Reading the interface of a minibinder and an ABM domain

The target is an ABM domain-containing protein from unclassified candidate division Zixibacteria: MPLSKPFILTIGCKIWPEKQKQYVKLMQQIASLSKKSKYLSSFQLWNNLEDPEVYIERYEYKSRQHYNRFKKDKKELKKFMPLVEELKKIISQKDIQQNLWHKLF

The starting binder has 87 residues: MSMSQPEAKARLAELIGQAEELVEKAYKNGVTEEDDREANRIYNEARELFEEIEFDDPNDAMLYIELIFFRADFLELKRKSEERRRQ

Co-folded model of the target and the binder:
């Protein structure tokens, strides 16, 4: 049996100062949906102190298997779609970075 | 840059299909330098198109999320492939 380890997706982005309140408000709604999701165990939003326009969205999935199932569960993904639509309007696509992580402890 | 919305969305769907095939190939065979260049081309072209389109259909946002997952998954496969070569 594979070990069940929490699995992390981070999305880095840059948000113009005049859009930051809107972004944080949308991220609070993402956090609310994440709390209800059977695939996620937590969501966090981090702001870079050295470059305040930079944020990291941290999606913690219960395991790699939950991450893989989340990606394929269209009903679950559709719950996020209205927020994704709003986020696309305020996030520059040229500054987005993605990483996957294992949570070691 | 003067591509119509339907043309841009059709191209995005095509790029996402190419991305899916590339991830499947890389999962089975590892990531070559050619795969990496192709993945970067797909990702960069799709990002530019997403800057230009408006999301007026739920499928548009779905394609966008699929691009996010593609990039994350491919970078992990690339790292694993590099690690195997060093061992």
């Amino acid at each position: 049996m594979p070990l069940s380890k929490p699995f992390i997706l981070t999305i880095g982005c840059k948000i113009w100062p005049e859009k930051q309140k809107q972004y944080v408000k949308l991220m609070q709604q993402i956090a609310s949906l994440s709390k209800k999701s059977k695939y996620l165990s937590s969501f966090q939003l981090w702001n870079n102190l050295e470059d305040p326009e930079v944020y990291i969205e941290r999606y913690e999935y219960k395991s790699r298997q939950h991450y893989n199932r989340f990606k394929k569960d269209k009903k679950e993904l559709k719950k996020f779609m209205p927020l994704v639509e709003e986020l696309k309007k305020i996030i520059s696509q040229k500054d987005i970075q993605q990483n996957l992580w294992h949570k070691l402890f | 840059m003067s591509m119509s919305q339907p043309e841009a969305k059709a191209r995005l769907a095509e790029l996402i299909g190419q991305a899916e095939e590339l991830v499947e190939k890389a999962y089975k065979n590892g990531v070559t330098e050619e795969d990496d260049r192709e993945a970067n081309r797909i990702y960069n072209e799709a990002r530019e198109l997403f800057e230009e389109i408006e999301f007026d259909d739920p499928n548009d946002a779905m394609l966008y999320i699929e691009l996010i997952f593609f990039r994350a998954d491919f970078l992990e496969l690339k790292r694993k492939s590099e690690e195997r070569r060093r061992q």

The site spans target helices carrying R64, Y67, F70, K71, L77, M81, V84, E85, K88, Q93 and K94, along with strand residues such as I11, Q98 and L100. The binder meets it with helix 2, helix 3 and the loop between them. All structures and binding outcomes here come from computation, and none has been measured.

Each mutant is made from, and compared with, the working design, meaning the best so far. Residues belong to the binder unless marked as the target's.

Would F50K/E76Q strengthen the binder's grip? F50, in helix 2, hydrogen-bonds through its backbone to target K88. E76, in helix 3, forms a salt bridge with target R64 and rests on target L100.

Prediction: No, it weakens the grip greatly. The model finds no reliable pose. A lysine near target K88 may be repelled, but the two edits cannot be judged separately.

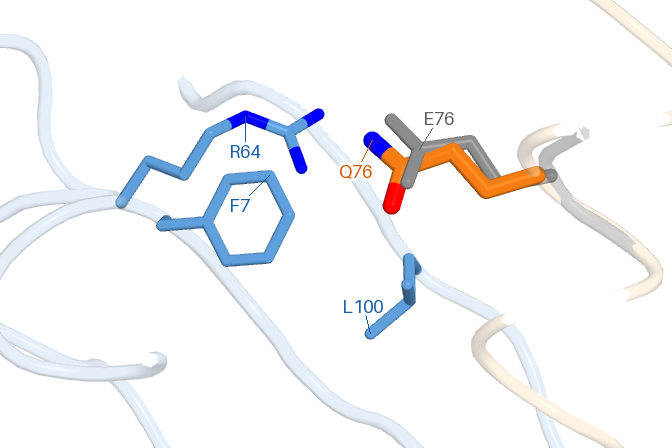
E76Q is laid onto the earlier pose near target F7, R64 and L100, with the old side chain gray, the new one orange and target residues blue. These views use one predicted model apiece and draw its polar contacts as dashes; the text counts only contacts that most of the models share.

True or false: D73E/E76Q makes a weaker binder. D73, in helix 3, hydrogen-bonds to target Y67 and pairs with target K71, while E76 pairs with target R64.

Prediction: True, it becomes much weaker. Its placement is uncertain. Glutamate keeps the charge at 73, but its extra length may spoil the geometry. E76Q could also be responsible.

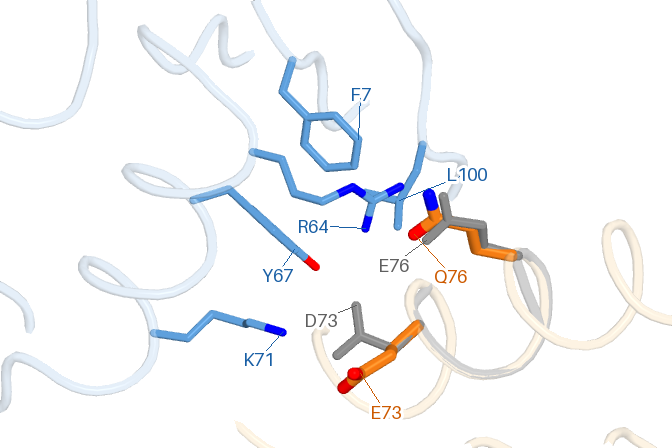
D73E/E76Q is laid onto the earlier pose beside target R64, Y67 and K71.

Does R47H/F69Y improve or worsen binding? R47, in helix 2, hydrogen-bonds to the backbone of target Q93 and K94. F69, in helix 3, nestles against target Y67, F70 and K71.

Prediction: It worsens it sharply. H47 still touches both partners, without the hydrogen bonds, and Y69 keeps the same neighbors. The contacts do not clearly explain so large a drop, though tyrosine's hydroxyl may fit poorly.

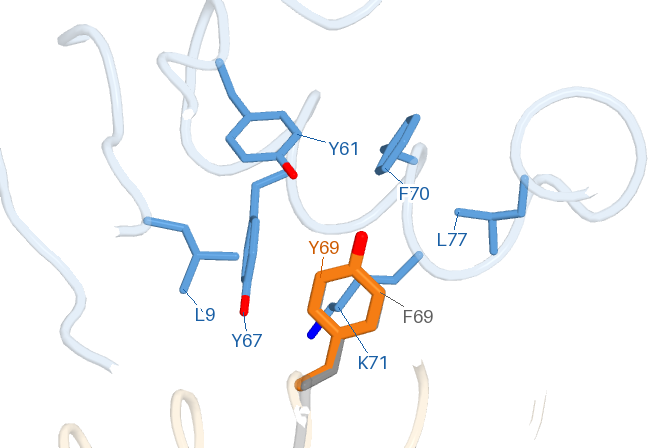
F69Y is shown among target Y67, F70, K71 and L77.

Is E51Q/D57M tolerated without loss of affinity? E51, in helix 2, hydrogen-bonds to the backbone of target Q93. D57, in the loop, only grazes target E85.

Prediction: No, affinity is lost. Q51 stays against target Q93 but drops the hydrogen bond, and M57 makes no lasting contact. A carboxylate may be the better acceptor for that backbone.

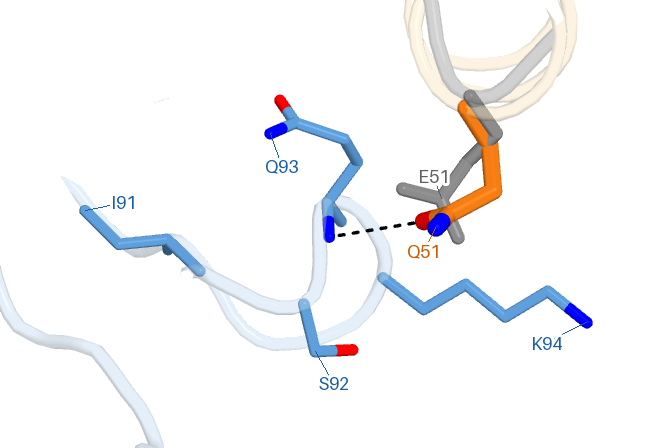
E51Q is shown beside target S92, Q93 and K94.

Would E51Q/A72D tighten the grip? E51 bonds to the backbone of target Q93, and A72, in helix 3, sits against target L100.

Prediction: No, it loosens it severely. No dependable pose emerges. Pressing a charge against leucine is probably costly, on top of any harm from E51Q.

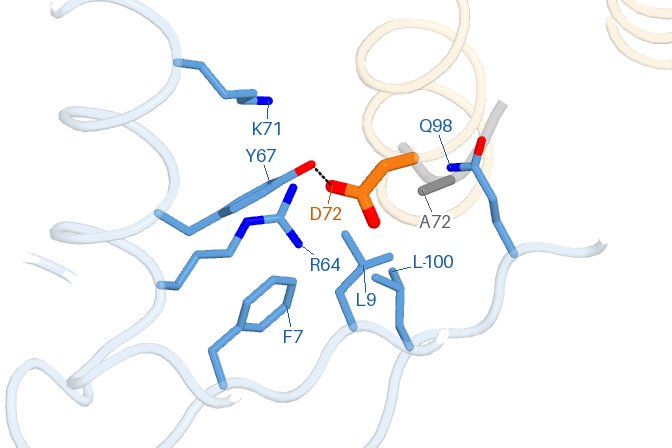
A72D is shown near target L9, Y67 and L100.

True or false: I68L/F69S weakens binding. In helix 3, I68 lies against target I11 and Q98, and F69 against target Y67, F70 and K71.

Prediction: True, and by a large margin. The model cannot place the binder with confidence. Serine probably leaves a hollow where the ring sat, although leucine's different branching may matter too.

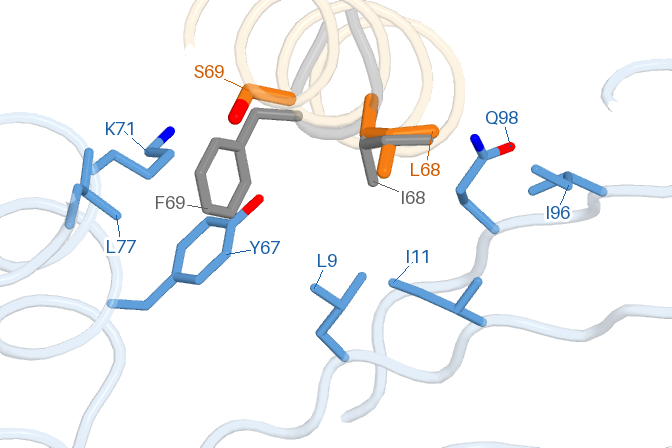
I68L/F69S is laid onto the earlier pose near target I11, Y67, K71 and Q98.

Can you tell whether I53M/Y64F helps or hurts binding? The loop's I53 makes a backbone hydrogen bond to target K88. Y64, in helix 3, contacts target V84 and hydrogen-bonds to target Q93.

Prediction: Neither; it looks neutral. M53 keeps the backbone bond, and F64 keeps the packing but loses its hydrogen bond. New contacts from M62 to target K78 and I68 to target I96 may compensate. The working design stays.

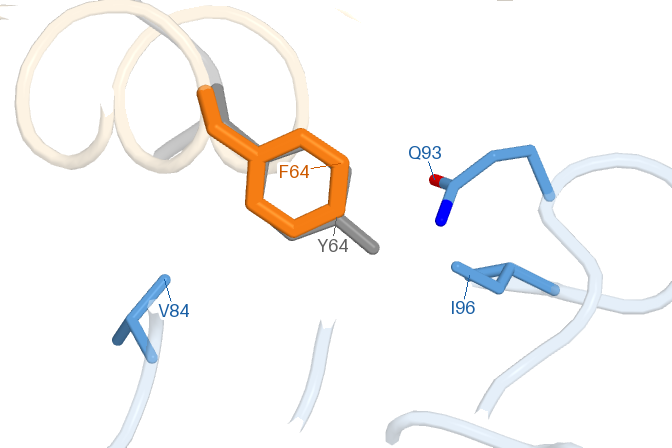
Y64F is shown beside target V84, Q93 and I96.

Is affinity preserved with F55E/D57N? In the loop, F55 rests on target E85 and K88, while D57 brushes target E85.

Prediction: No, affinity falls. E55 has no steady partner, and N57 remains peripheral. Despite some new packing nearby, F50 and I53 lose their backbone bonds to target K88. The ring at 55 may hold the loop in place, whereas glutamate could be repelled by target E85.

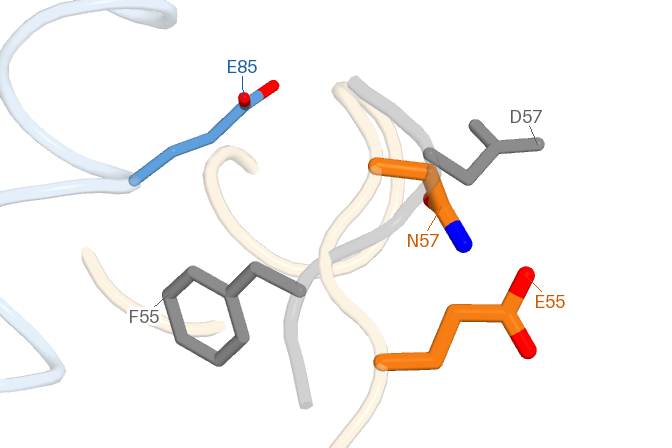
F55E/D57N is shown near target E85, with the old binder laid onto the new pose.

Would I53D/F69Y strengthen the hold on the target? I53 bonds through its backbone to target K88, and F69 meets target Y67, F70 and K71.

Prediction: No, it weakens it drastically. The pose is unreliable. Both mutants carrying F69Y fare badly, casting suspicion on the hydroxyl, but aspartate might also disturb the loop.

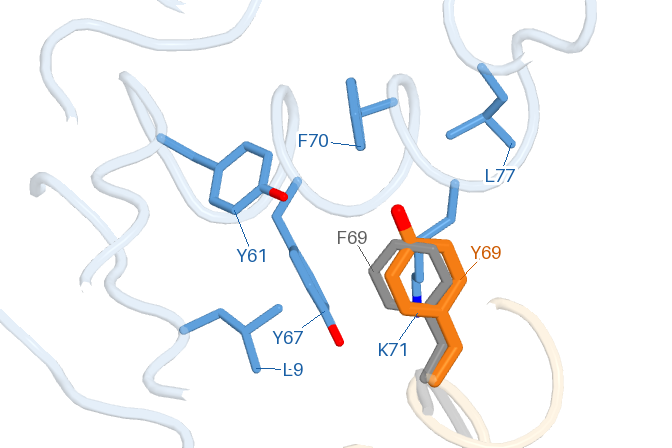
F69Y is laid onto the earlier pose among target Y67, F70, K71 and L77.

True or false: E51Q/A61H makes a weaker binder. E51 bonds to the backbone of target Q93, and A61, in helix 3, tucks against target M81 and V84.

Prediction: True, it becomes far weaker. No trustworthy arrangement is found. Histidine may be too bulky for this snug, nonpolar spot, though E51Q again clouds the blame.

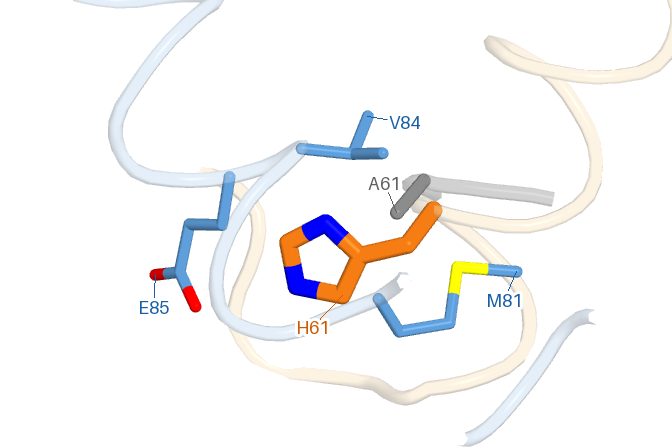
A61H is shown against target M81, V84 and E85.

Does R47N/R71Q raise or lower affinity for the target? R47 bonds to the backbone of target Q93 and K94, and R71, in helix 3, leans on target Q98.

Prediction: Neither; it barely shifts. N47 only touches target Q93, and Q71 still meets target Q98. Neither arginine seems essential, which adds to the suspicion of F69Y in R47H/F69Y. The edits are not kept.

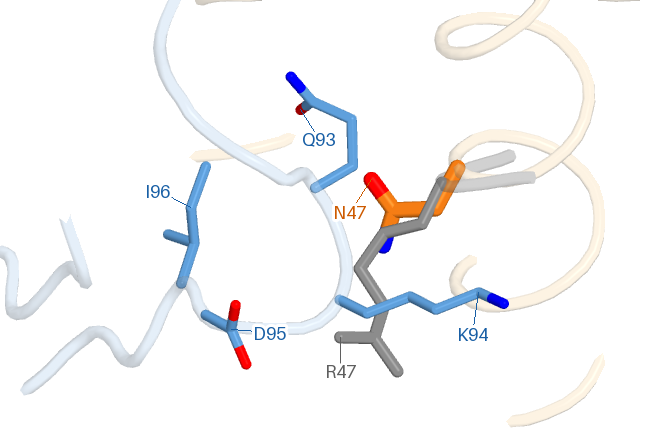
R47N is shown near target Q93, K94 and I96.

Is F50L/D57N tolerated without loss of affinity? F50 makes a backbone bond to target K88, and D57 skims target E85.

Prediction: Yes, and affinity even improves. L50 keeps the bond and adds packing on target Q93, while Y64 gains contact with target K88. N57 still hardly touches the target, so a better fit by leucine is the likelier cause, though unproven. Both edits enter the working design.

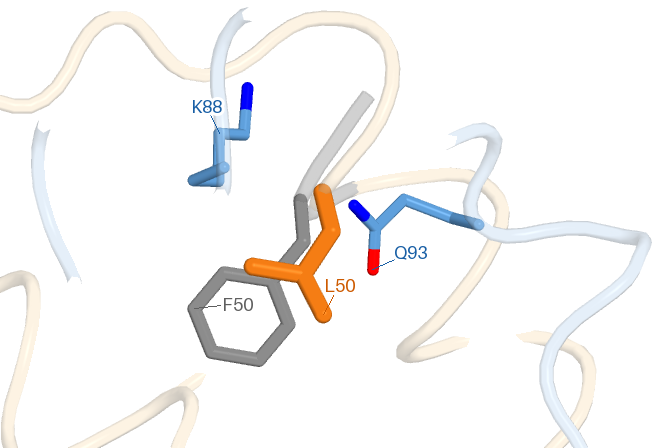
F50L is shown beside target K88 and Q93.

Would M62I/Y64N firm up the grip? In helix 3, M62 covers target L77 and M81. Y64 now contacts target V84, K88, Q93 and I96, with a hydrogen bond to that glutamine.

Prediction: No, binding stays roughly where it was. I62 retains only target M81, while N64 keeps target V84 and the hydrogen bond. E51 gains a bond to target S92 and P58 meets target M81, perhaps offsetting the lost packing. Neither edit is kept.

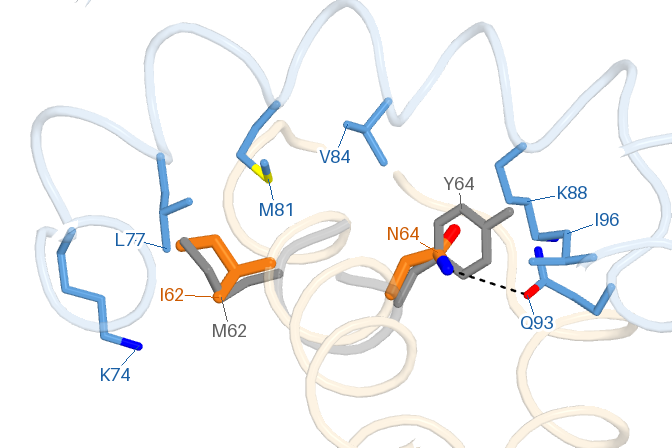
M62I/Y64N is shown near target L77, M81, V84 and Q93.

True or false: L75Q/E76W weakens the binder. L75, in helix 3, just reaches target Q98. E76 pairs with target R64 and touches target L100.

Prediction: False; its binding hardly changes. Q75 makes no steady contact, and W76 lies against target R64 and L100. That packing may stand in for the salt bridge, so losing the bridge seems insufficient to explain the E76Q mutants. The working design is unchanged.

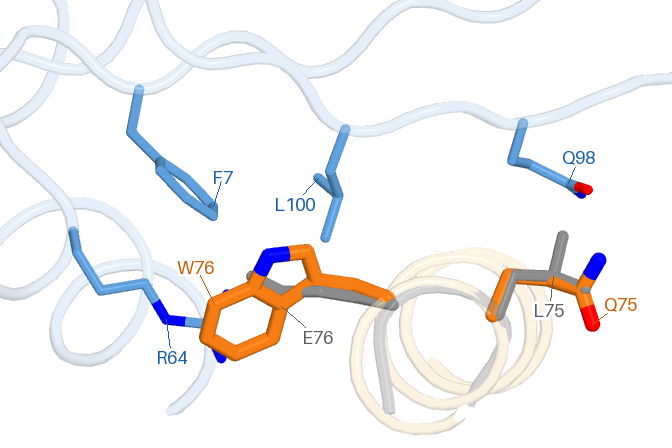
L75Q/E76W is shown near target R64, Q98 and L100.

Can you tell whether E76A/K80E improves or worsens binding? E76 pairs with target R64, while K80, a turn further along helix 3, puts a positive charge near that same arginine.

Prediction: It improves it. A76 makes only glancing contacts, and E80 takes over the salt bridge. A72 leaves target L100, but R47, L50 and E51 gain contacts with target I96, K88 and S92, respectively. Turning repulsion into attraction probably helps, although neither edit is tested alone. Both are carried forward.

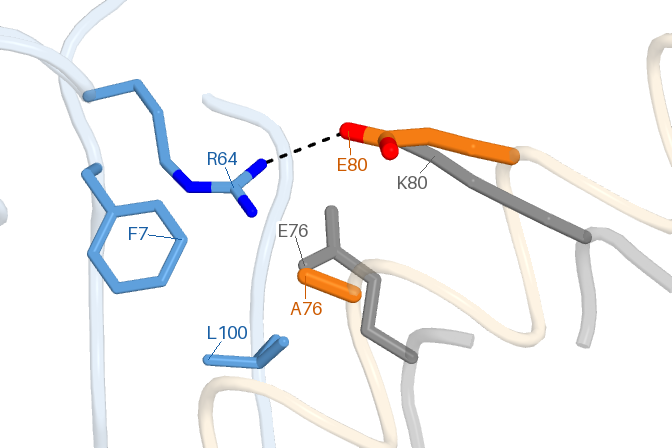
E76A/K80E is shown beside target F7, R64 and L100.

Is L50H/R79F tolerated with affinity intact? L50 contacts target K88 and Q93, with a backbone bond to the lysine. R79, in helix 3, grazes target L100 and H102.

Prediction: No, affinity drops. F79 settles on target H102, but H50 keeps only target Q93. R47 and E51 gain contacts with target K94, while I53 loses its bond to target K88. A polar ring at 50 may unsettle this stretch.

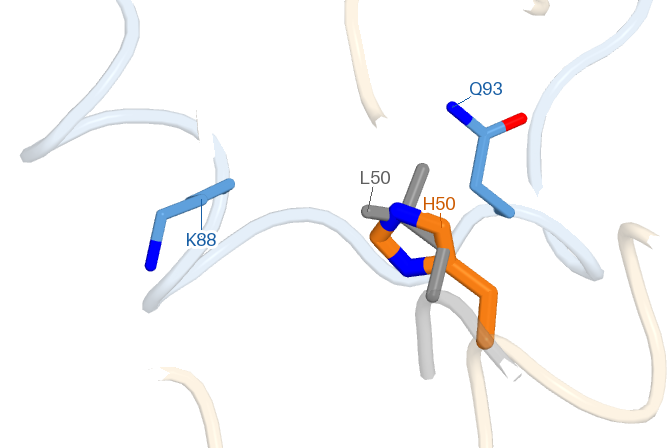
L50H is shown beside target K88 and Q93.

The best design overall carries F50L/D57N/E76A/K80E. It is predicted to bind far better than the start, with a confidently modelled interface: MSMSQPEAKARLAELIGQAEELVEKAYKNGVTEEDDREANRIYNEARELLEEIEFDNPNDAMLYIELIFFRADFLALKRESEERRRQ

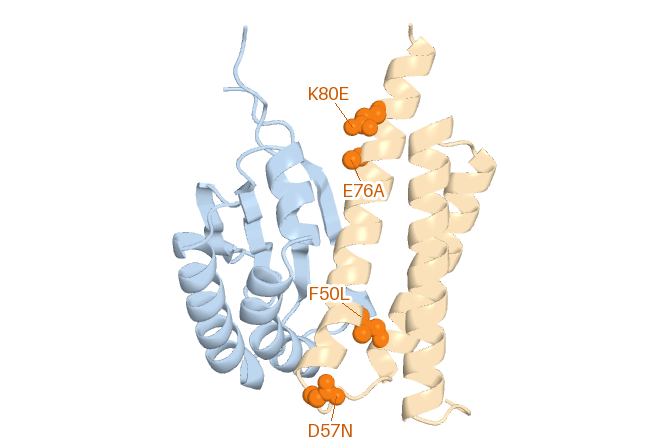
The final complex shows the target in pale blue, the binder in pale orange and the changed side chains as orange spheres.

So what does this target want? The predictions favor a nonpolar core on helix 3: small A61 and hydrophobic I65 against target M81 and V84, I68 against target I11, and phenylalanine at 69 against target Y67, F70 and K71. They also favor L50 and F55 around target K88, with backbone bonds to it from positions 50 and 53. Acids are favored at E51 for target S92 and Q93, D73 for target Y67 and K71, and E80 for target R64. Positions 47, 62, 64, 71, 75 and 76 accept some substitutions.

Because every edit comes paired, the cautions are inferences. The predictions favor avoiding positive charge near target R64, polar side chains at 50 or 69, bulk at 61, acids at 53, 55 or 72, and replacement of E51 or D73.